Designing a minibinder for bacterial acetaldehyde dehydrogenase

The target is a bacterial acetaldehyde dehydrogenase, possibly just one domain of the enzyme. Its site is a mostly helical surface, with a nonpolar middle and charged residues around the rim. All structures and binding effects described here are computed, and none has been measured.

Target sequence: MGTELDLTLAATVPIVTAVARSGTVSYAEVVSSISSKSASPGTRAGIDEFIETAAAALQVDGGAQRAKAIMVLNSAEPPIMMRNTVYCLVDGGVDHQRIESDVLAMVERVRESVPGYRLKQRIQFETFSSQNPLHIPETGKFTGSRVSVLVEVTGAGATS

Starting binder, 63 residues: MDDSQLTIAIKVLMAALEYLKDTPGGDDNKKKTPKIAKAVVSLFIKFLFRFFNRRRRRRRDRR

This is the structural model for those sequences.
Amino acid sequence: MGTELDLTLAATVPIVTAVARSGTVSYAEVVSSISSKSASPGTRAGIDEFIETAAAALQVDGGAQRAKAIMVLNSAEPPIMMRNTVYCLVDGGVDHQRIESDVLAMVERVRESVPGYRLKQRIQFETFSSQNPLHIPETGKFTGSRVSVLVEVTGAGATS
Amino acid sequence: MDDSQLTIAIKVLMAALEYLKDTPGGDDNKKKTPKIAKAVVSLFIKFLFRFFNRRRRRRRDRR
Repeated sequence: MGTELDLTLAATVPIVTAVARSGTVSYAEVVSSISSKSASPGTRAGIDEFIETAAAALQVDGGAQRAKAIMVLNSAEPPIMMRNTVYCLVDGGVDHQRIESDVLAMVERVRESVPGYRLKQRIQFETFSSQNPLHIPETGKFTGSRVSVLVEVTGAGATS
Repeated sequence: MDDSQLTIAIKVLMAALEYLKDTPGGDDNKKKTPKIAKAVVSLFIKFLFRFFNRRRRRRRDRR
């Protein structure tokens, strides 16, 4: 469980930073999907550490004003290594194409060293206006953009 | 093997952080560059600290 936390943070915190340098990230959320075969007997204690440590890193190191991390165990067949969905709520007035090209360029730079690190789909953008805001139970209405980045980390799929 | 996952994590982090350092982004990158560099170093230190603690714990458990 510990090394999954390290990998999740390495794969996701820089994405939040890349977004945050182009706009104010009021909220970031990471959903880390991990193979259940990797889960250790102490999964509950590891989950609490994951949630607390990842949320703090997304804020302090990633630059989001608030953050949460969620771990999902999967039993997909064939087993997948790790997938991370990064959601960033970015205050309005940002250039989606700049954010997209910045994140894509960063991912491609990482792939030169780690070919198993990859986007699984195009970076998604959704805009929320004052006429059609996103409702957040804890903080109310949000206007701006939601950026969604889906990255997969394989230990080079052929290494095992 | 836990060590190979950590090695992958370090490689991902190092490459991503080099990109962020080498490629200024945004309109106010001059003011944000020192802040990004500080965050980069902080995250890397946290990774090393977790790696060091795991190795110490394994040695004690095995005796």

The binder begins with two helices against the site. Helix 1 crosses the target's Ala10, Pro14, Met106 and Val110, while helix 2 runs past the target's Arg21, Asp61 and Asp6. Each round makes substitutions in the best binder so far, the incumbent, and is compared with it.

Round 1 tries A9K + L20W in helix 1. Binder Ala9 rests on the target's Asp6 and Leu7, and binder Leu20 lies among the target's Pro14, Thr17, Ala18, Arg21 and Met106. What happens when both side chains grow?

Result: Predicted affinity falls steeply, and the starting design stays. The binder has no reliable modelled placement, so new contacts cannot be read. Crowding is plausible, but either substitution could be responsible.

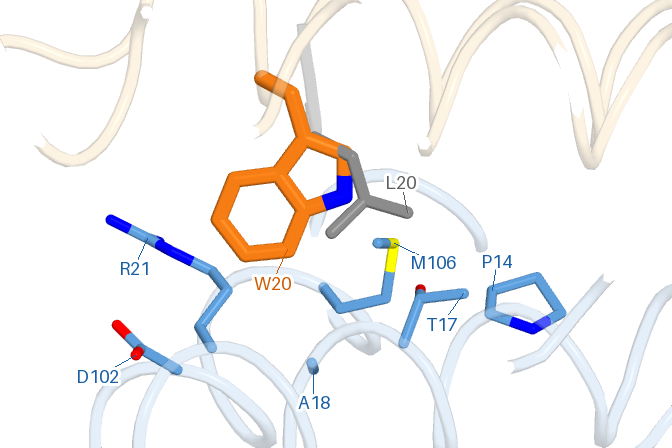
L20W near target Pro14, Thr17, Arg21 and Met106, with the old side chain gray, the new one orange and target residues blue. Throughout, dashed lines are the polar contacts of just the one model drawn; the text follows the consensus of the predictions, so the two can differ.

Round 2 is V12I + R50Y. Binder Val12 sits against the target's Ala10, Val110, Val114 and Tyr117, while binder Arg50 touches target Leu5 and forms a salt bridge with target Asp6. How does this pair fare?

Result: The pair is predicted to be neutral and is not kept. Ile12 keeps valine's partners, while Tyr50 loses the bridge and only grazes target Glu49. Binder Phe51 now meets target Asp6, which may compensate.

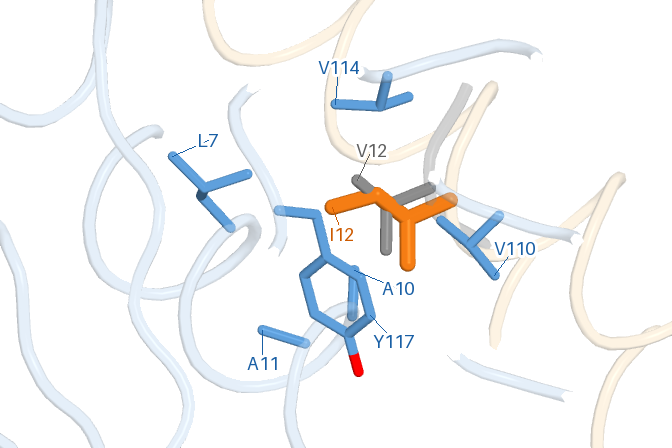
V12I beside target Ala10, Val110, Val114 and Tyr117.

Round 3 exchanges positive residues with K11R + R50K. Binder Lys11 leans on target Val114, and binder Arg50 pairs with target Asp6. Does the kind of positive group matter?

Result: Predicted affinity holds level, so the incumbent stands. Arg11 hardly reaches target Val114, and Lys50 preserves the salt bridge, although binder Arg54 loses its own to target Asp6. Either positive group seems acceptable at binder position 50.

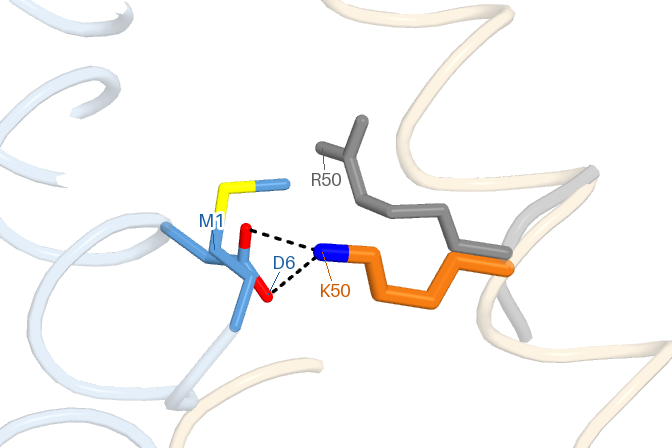
R50K near target Met1 and Asp6, with the old binder superimposed on the new pose.

Round 4 brings Q5N + V40L + F51Y. Binder Gln5 hydrogen-bonds to target Thr3, while binder Val40 and Phe51, in helix 2, have no consistent partner. What do these modest changes do?

Result: Predicted affinity rises, and this becomes the incumbent. Asn5 keeps the hydrogen bond, Tyr51 stays off the target, and Leu40 reaches target Thr17. Binder Lys32 and Thr33 also make new contacts with target Arg21. Leucine's longer reach may fill a gap, but no substitution is tested alone.

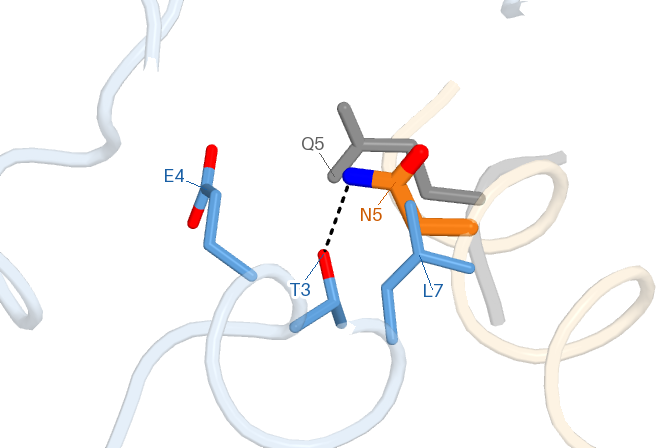
Q5N beside target Thr3, Glu4 and Leu7.

Round 5 tests K32R. Binder Lys32, early in helix 2, lies against target Arg21. What does arginine offer here?

Result: The substitution is predicted to be neutral, and lysine stays. Arg32 still touches target Arg21 and hydrogen-bonds to the backbone of target Ala20 and Gly23. At this edge of the site, such bonds may merely replace bonds to water.

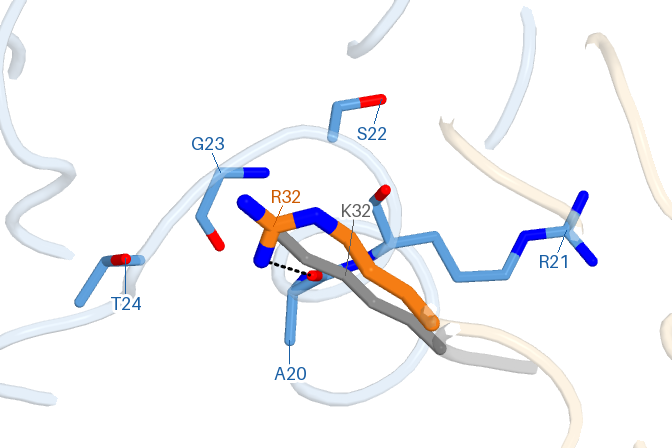
K32R near target Ala20, Arg21 and Gly23.

Round 6 combines I8R + V12I + Y19F. Binder Ile8 touches target Leu7, and binder Val12 fills its nonpolar patch. Binder Tyr19 hydrogen-bonds to target Asp102 and lies against target Ala105, Met106 and Arg109. Where does this combination lead?

Result: Predicted affinity barely moves, and nothing is carried forward. Arg8 extends to target Val114 and Gly155 and bonds to the backbone of target Thr154, while Ile12 keeps the same neighbors. Phe19 loses target Asp102 but retains the other packing. The hydroxyl may be dispensable, or Arg8 may offset its loss.

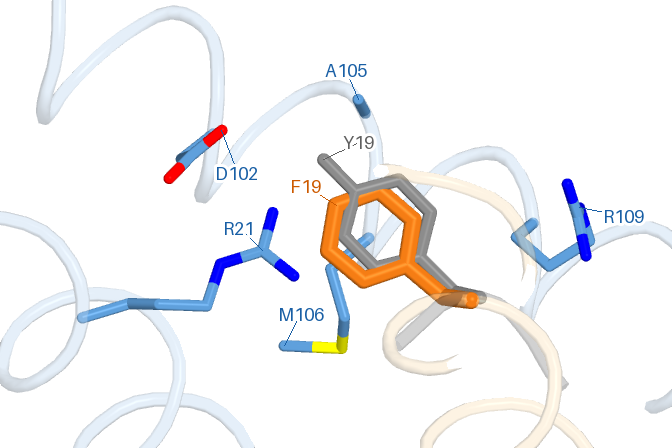
Y19F among target Asp102, Ala105, Met106 and Arg109.

Round 7 is A16S. Binder Ala16 nestles against the target's Pro14 and Met106. How is a hydroxyl received in this nonpolar spot?

Result: No real change in affinity is predicted, so alanine remains. Ser16 touches the same residues, probably because it is nearly as small.

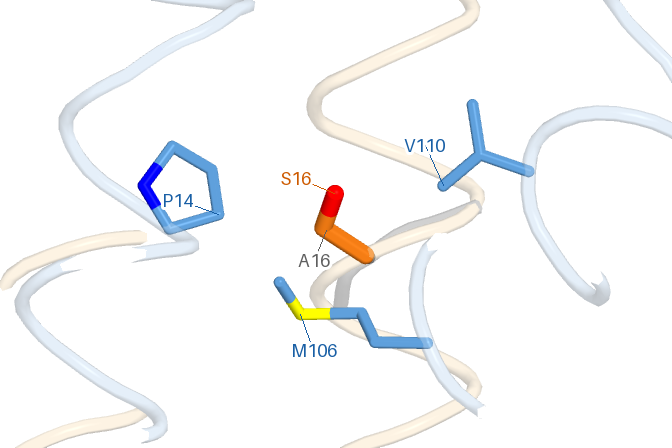
A16S beside target Pro14, Met106 and Val110.

Round 8 makes F47V. Binder Phe47, in helix 2, rests on the target's Asp6 and Leu9. What follows from a smaller side chain?

Result: The substitution is predicted to be beneficial and joins the incumbent. Val47 touches only target Asp6. Elsewhere, binder Leu6 meets target Thr3, binder Glu18 pairs with target Arg109, and binder Leu40 shifts from target Thr17 to Pro14. The local contacts do not explain the gain, though removing the ring may let the helices settle differently.

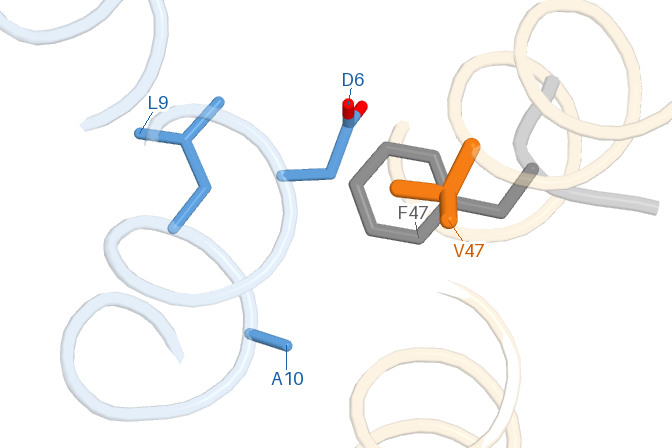
F47V near target Asp6, Leu9 and Ala10.

Round 9 isolates V12I. Binder Val12 still meets the target's Ala10, Val110, Val114 and Tyr117. What is the extra carbon worth by itself?

Result: Predicted affinity is essentially unchanged, and valine stays. Ile12 has the same partners, suggesting that either branched side chain covers this patch adequately.

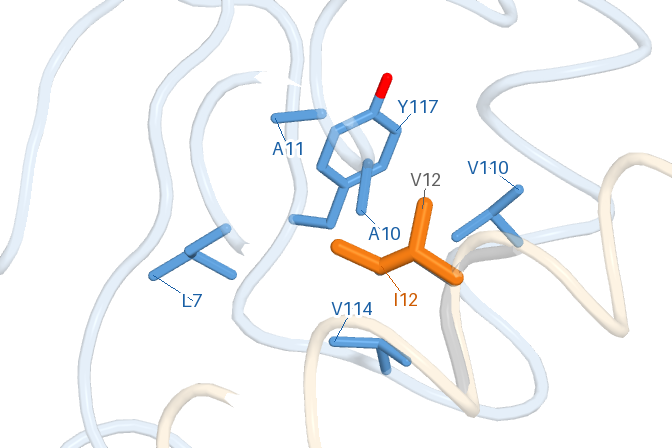
V12I among target Ala10, Val110, Val114 and Tyr117.

Round 10 tries D2H. Binder Asp2, in the loop before helix 1, has no lasting target contact. Does histidine make a difference?

Result: The predicted effect is neutral, leaving the incumbent in place. His2 touches target Gly157 and bonds to its backbone. Both residues are near chain ends, where mobility may make such a contact worth little.

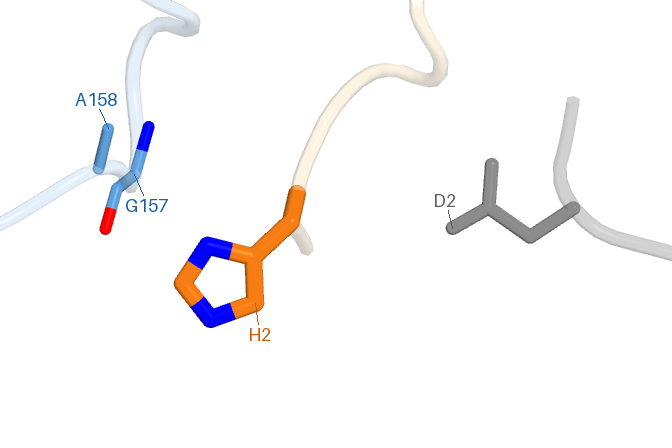
D2H near target Gly157 and Ala158, with the old binder superimposed on the new pose.

Round 11 is K32L. Binder Lys32 lies along target Arg21 and now also hydrogen-bonds to the backbone of target Ala20. How does a nonpolar residue compare?

Result: Leucine is predicted to be deleterious and is dropped. It scarcely touches target Arg21, and binder Thr23, Thr33 and Ile36 each lose an interaction with that arginine. Since lysine and arginine both serve, a long, positive hydrogen-bond donor probably helps hold this region together.

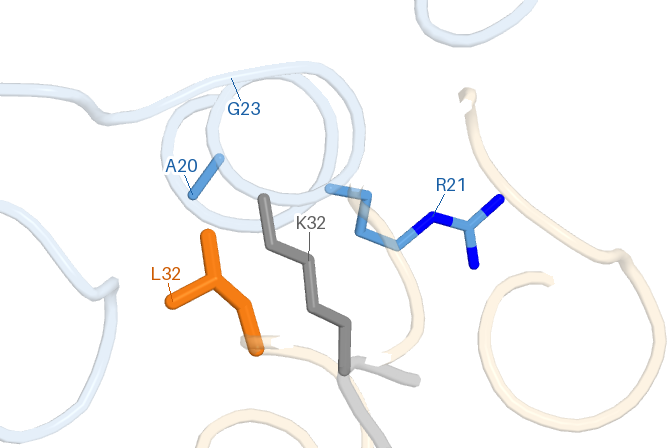
K32L near target Ala20, Arg21 and Gly23.

Round 12 tests T23Y in the loop between the helices. Binder Thr23 hydrogen-bonds to target Arg21 through both backbone and side chain. What does a ring do here?

Result: Predicted affinity stays about the same, and threonine is retained. Tyr23 keeps only the backbone bond, while binder Pro24 adds another to target Arg21. The loop's backbone seems to matter more than this side chain.

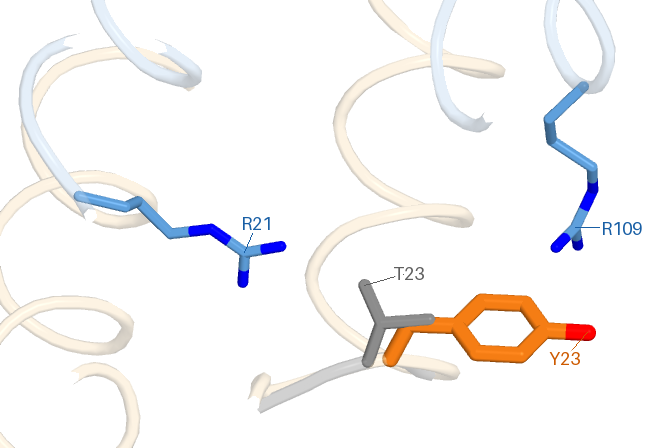
T23Y near target Arg21 and Arg109.

Round 13 removes negative charges with D2L + E18Q. Binder Asp2 has no regular partner, while binder Glu18 forms a salt bridge with target Arg109. How much do these charges count?

Result: The pair is predicted to be neutral and is set aside. Leu2 finds no partner, and Gln18 only brushes target Arg109. The bridge apparently adds little, perhaps because it is exposed to water.

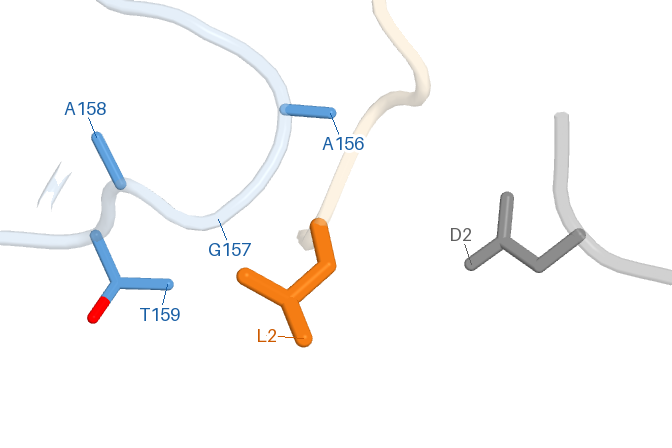
D2L near target Ala156, Gly157, Ala158 and Thr159, with the old binder superimposed on the new pose.

Round 14 pairs Y19E + L43I. Binder Tyr19 spans the target's Asp102, Ala105, Met106 and Arg109, and binder Leu43 meets the target's Leu9, Val13 and Asp61. What comes of a new charge and a shifted branch?

Result: Predicted affinity falls sharply, and the incumbent stands. Glu19 loses target Asp102, Ile43 loses target Leu9, and binder Asp22 no longer pairs with target Arg109. Phenylalanine gave up the same hydrogen bonds in a neutral round, so losing the ring or putting an acid near target Asp102 is a likelier cause. L43I may share the blame.

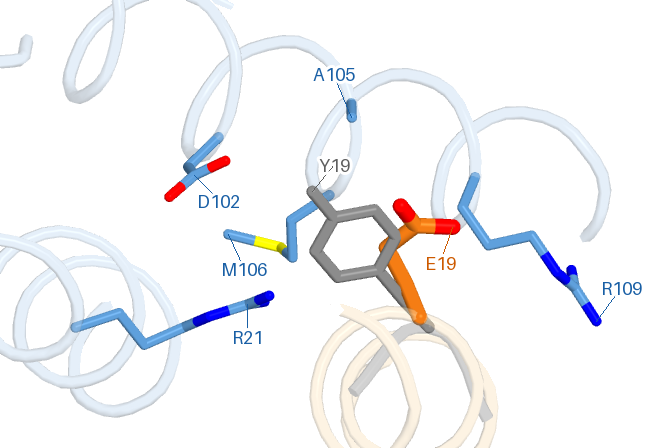
Y19E among target Asp102, Ala105, Met106 and Arg109.

Round 15 makes I36L + A39G in helix 2. Binder Ile36 touches the target's Thr17, Ala20 and Arg21, and binder Ala39 touches target Asp61. How does the reshaped helix face fare?

Result: Predicted affinity rises, and both substitutions enter the incumbent. Leu36 keeps the same partners, Gly39 just skims target Val60 and Asp61, and binder Leu40 gains target Val13 and Thr17. Glycine usually weakens a helix, but here it may allow a closer approach. The two effects cannot be separated.

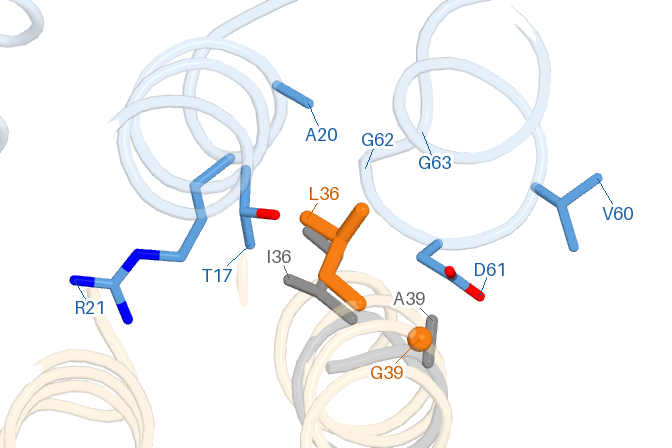
I36L + A39G near target Thr17, Ala20, Arg21, Val60 and Asp61.

Round 16 tries D28P. Binder Asp28, near the start of helix 2, only grazes target Arg98. What does a rigid proline do?

Result: Proline is predicted to be neutral and is not adopted. It lightly touches target Arg21 and Arg98, while binder Asn29 loses its hydrogen bond to the latter. A helix's first turn often tolerates proline, which may explain the indifference.

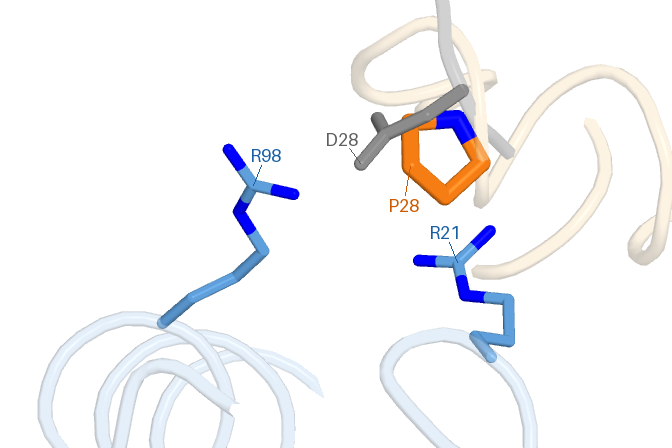
D28P near target Arg21 and Arg98.

Round 17 is V12I + E18A. Binder Val12 occupies the patch around target Val110, and binder Glu18 pairs with target Arg109. What happens when one grows and the other shrinks?

Result: Predicted affinity neither rises nor falls appreciably, so the incumbent remains. Ile12 again matches valine's contacts, and Ala18 hardly reaches target Arg109. As with glutamine, the salt bridge appears expendable.

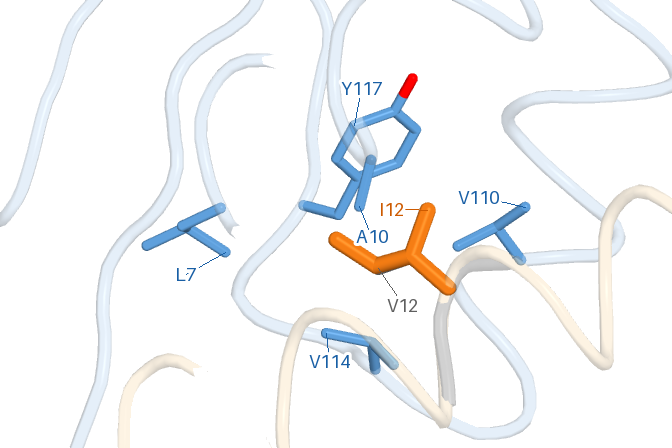
V12I near target Leu7, Ala10, Val110, Val114 and Tyr117.

The best design is the one from round 15, carrying Q5N + I36L + A39G + V40L + F47V + F51Y. Its interface is modelled with confidence, and its predicted affinity is far above that of the start.

Final binder: MDDSNLTIAIKVLMAALEYLKDTPGGDDNKKKTPKLAKGLVSLFIKVLFRYFNRRRRRRRDRR

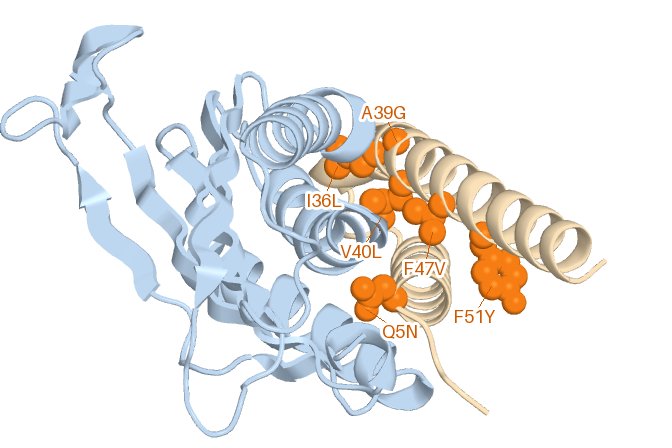
The final complex, with the target pale blue, the binder pale orange and side chains that differ from the start as orange spheres.

The predictions favor compact nonpolar packing through the middle of this site. Binder helix 1 suits valine or isoleucine at 12, against target Ala10, Val110, Val114 and Tyr117, a small residue at 16, and an aromatic ring at 19, over target Met106 and Arg109. Binder helix 2 does best with leucines at 36, 40 and 43 along target Leu9, Val13, Thr17 and Arg21, glycine at 39, and valine at 47. Of these, only the valine's predicted benefit is isolated.

At the rim, the predictions favor lysine or arginine at binder position 32, beside target Arg21. Added bonds from binder position 2 bring no predicted gain, and the salt bridges from binder positions 18 and 50 seem optional. The changes to avoid are leucine at binder position 32 and, above all, the combinations A9K + L20W and Y19E + L43I, which put bulk or charge into the packed face.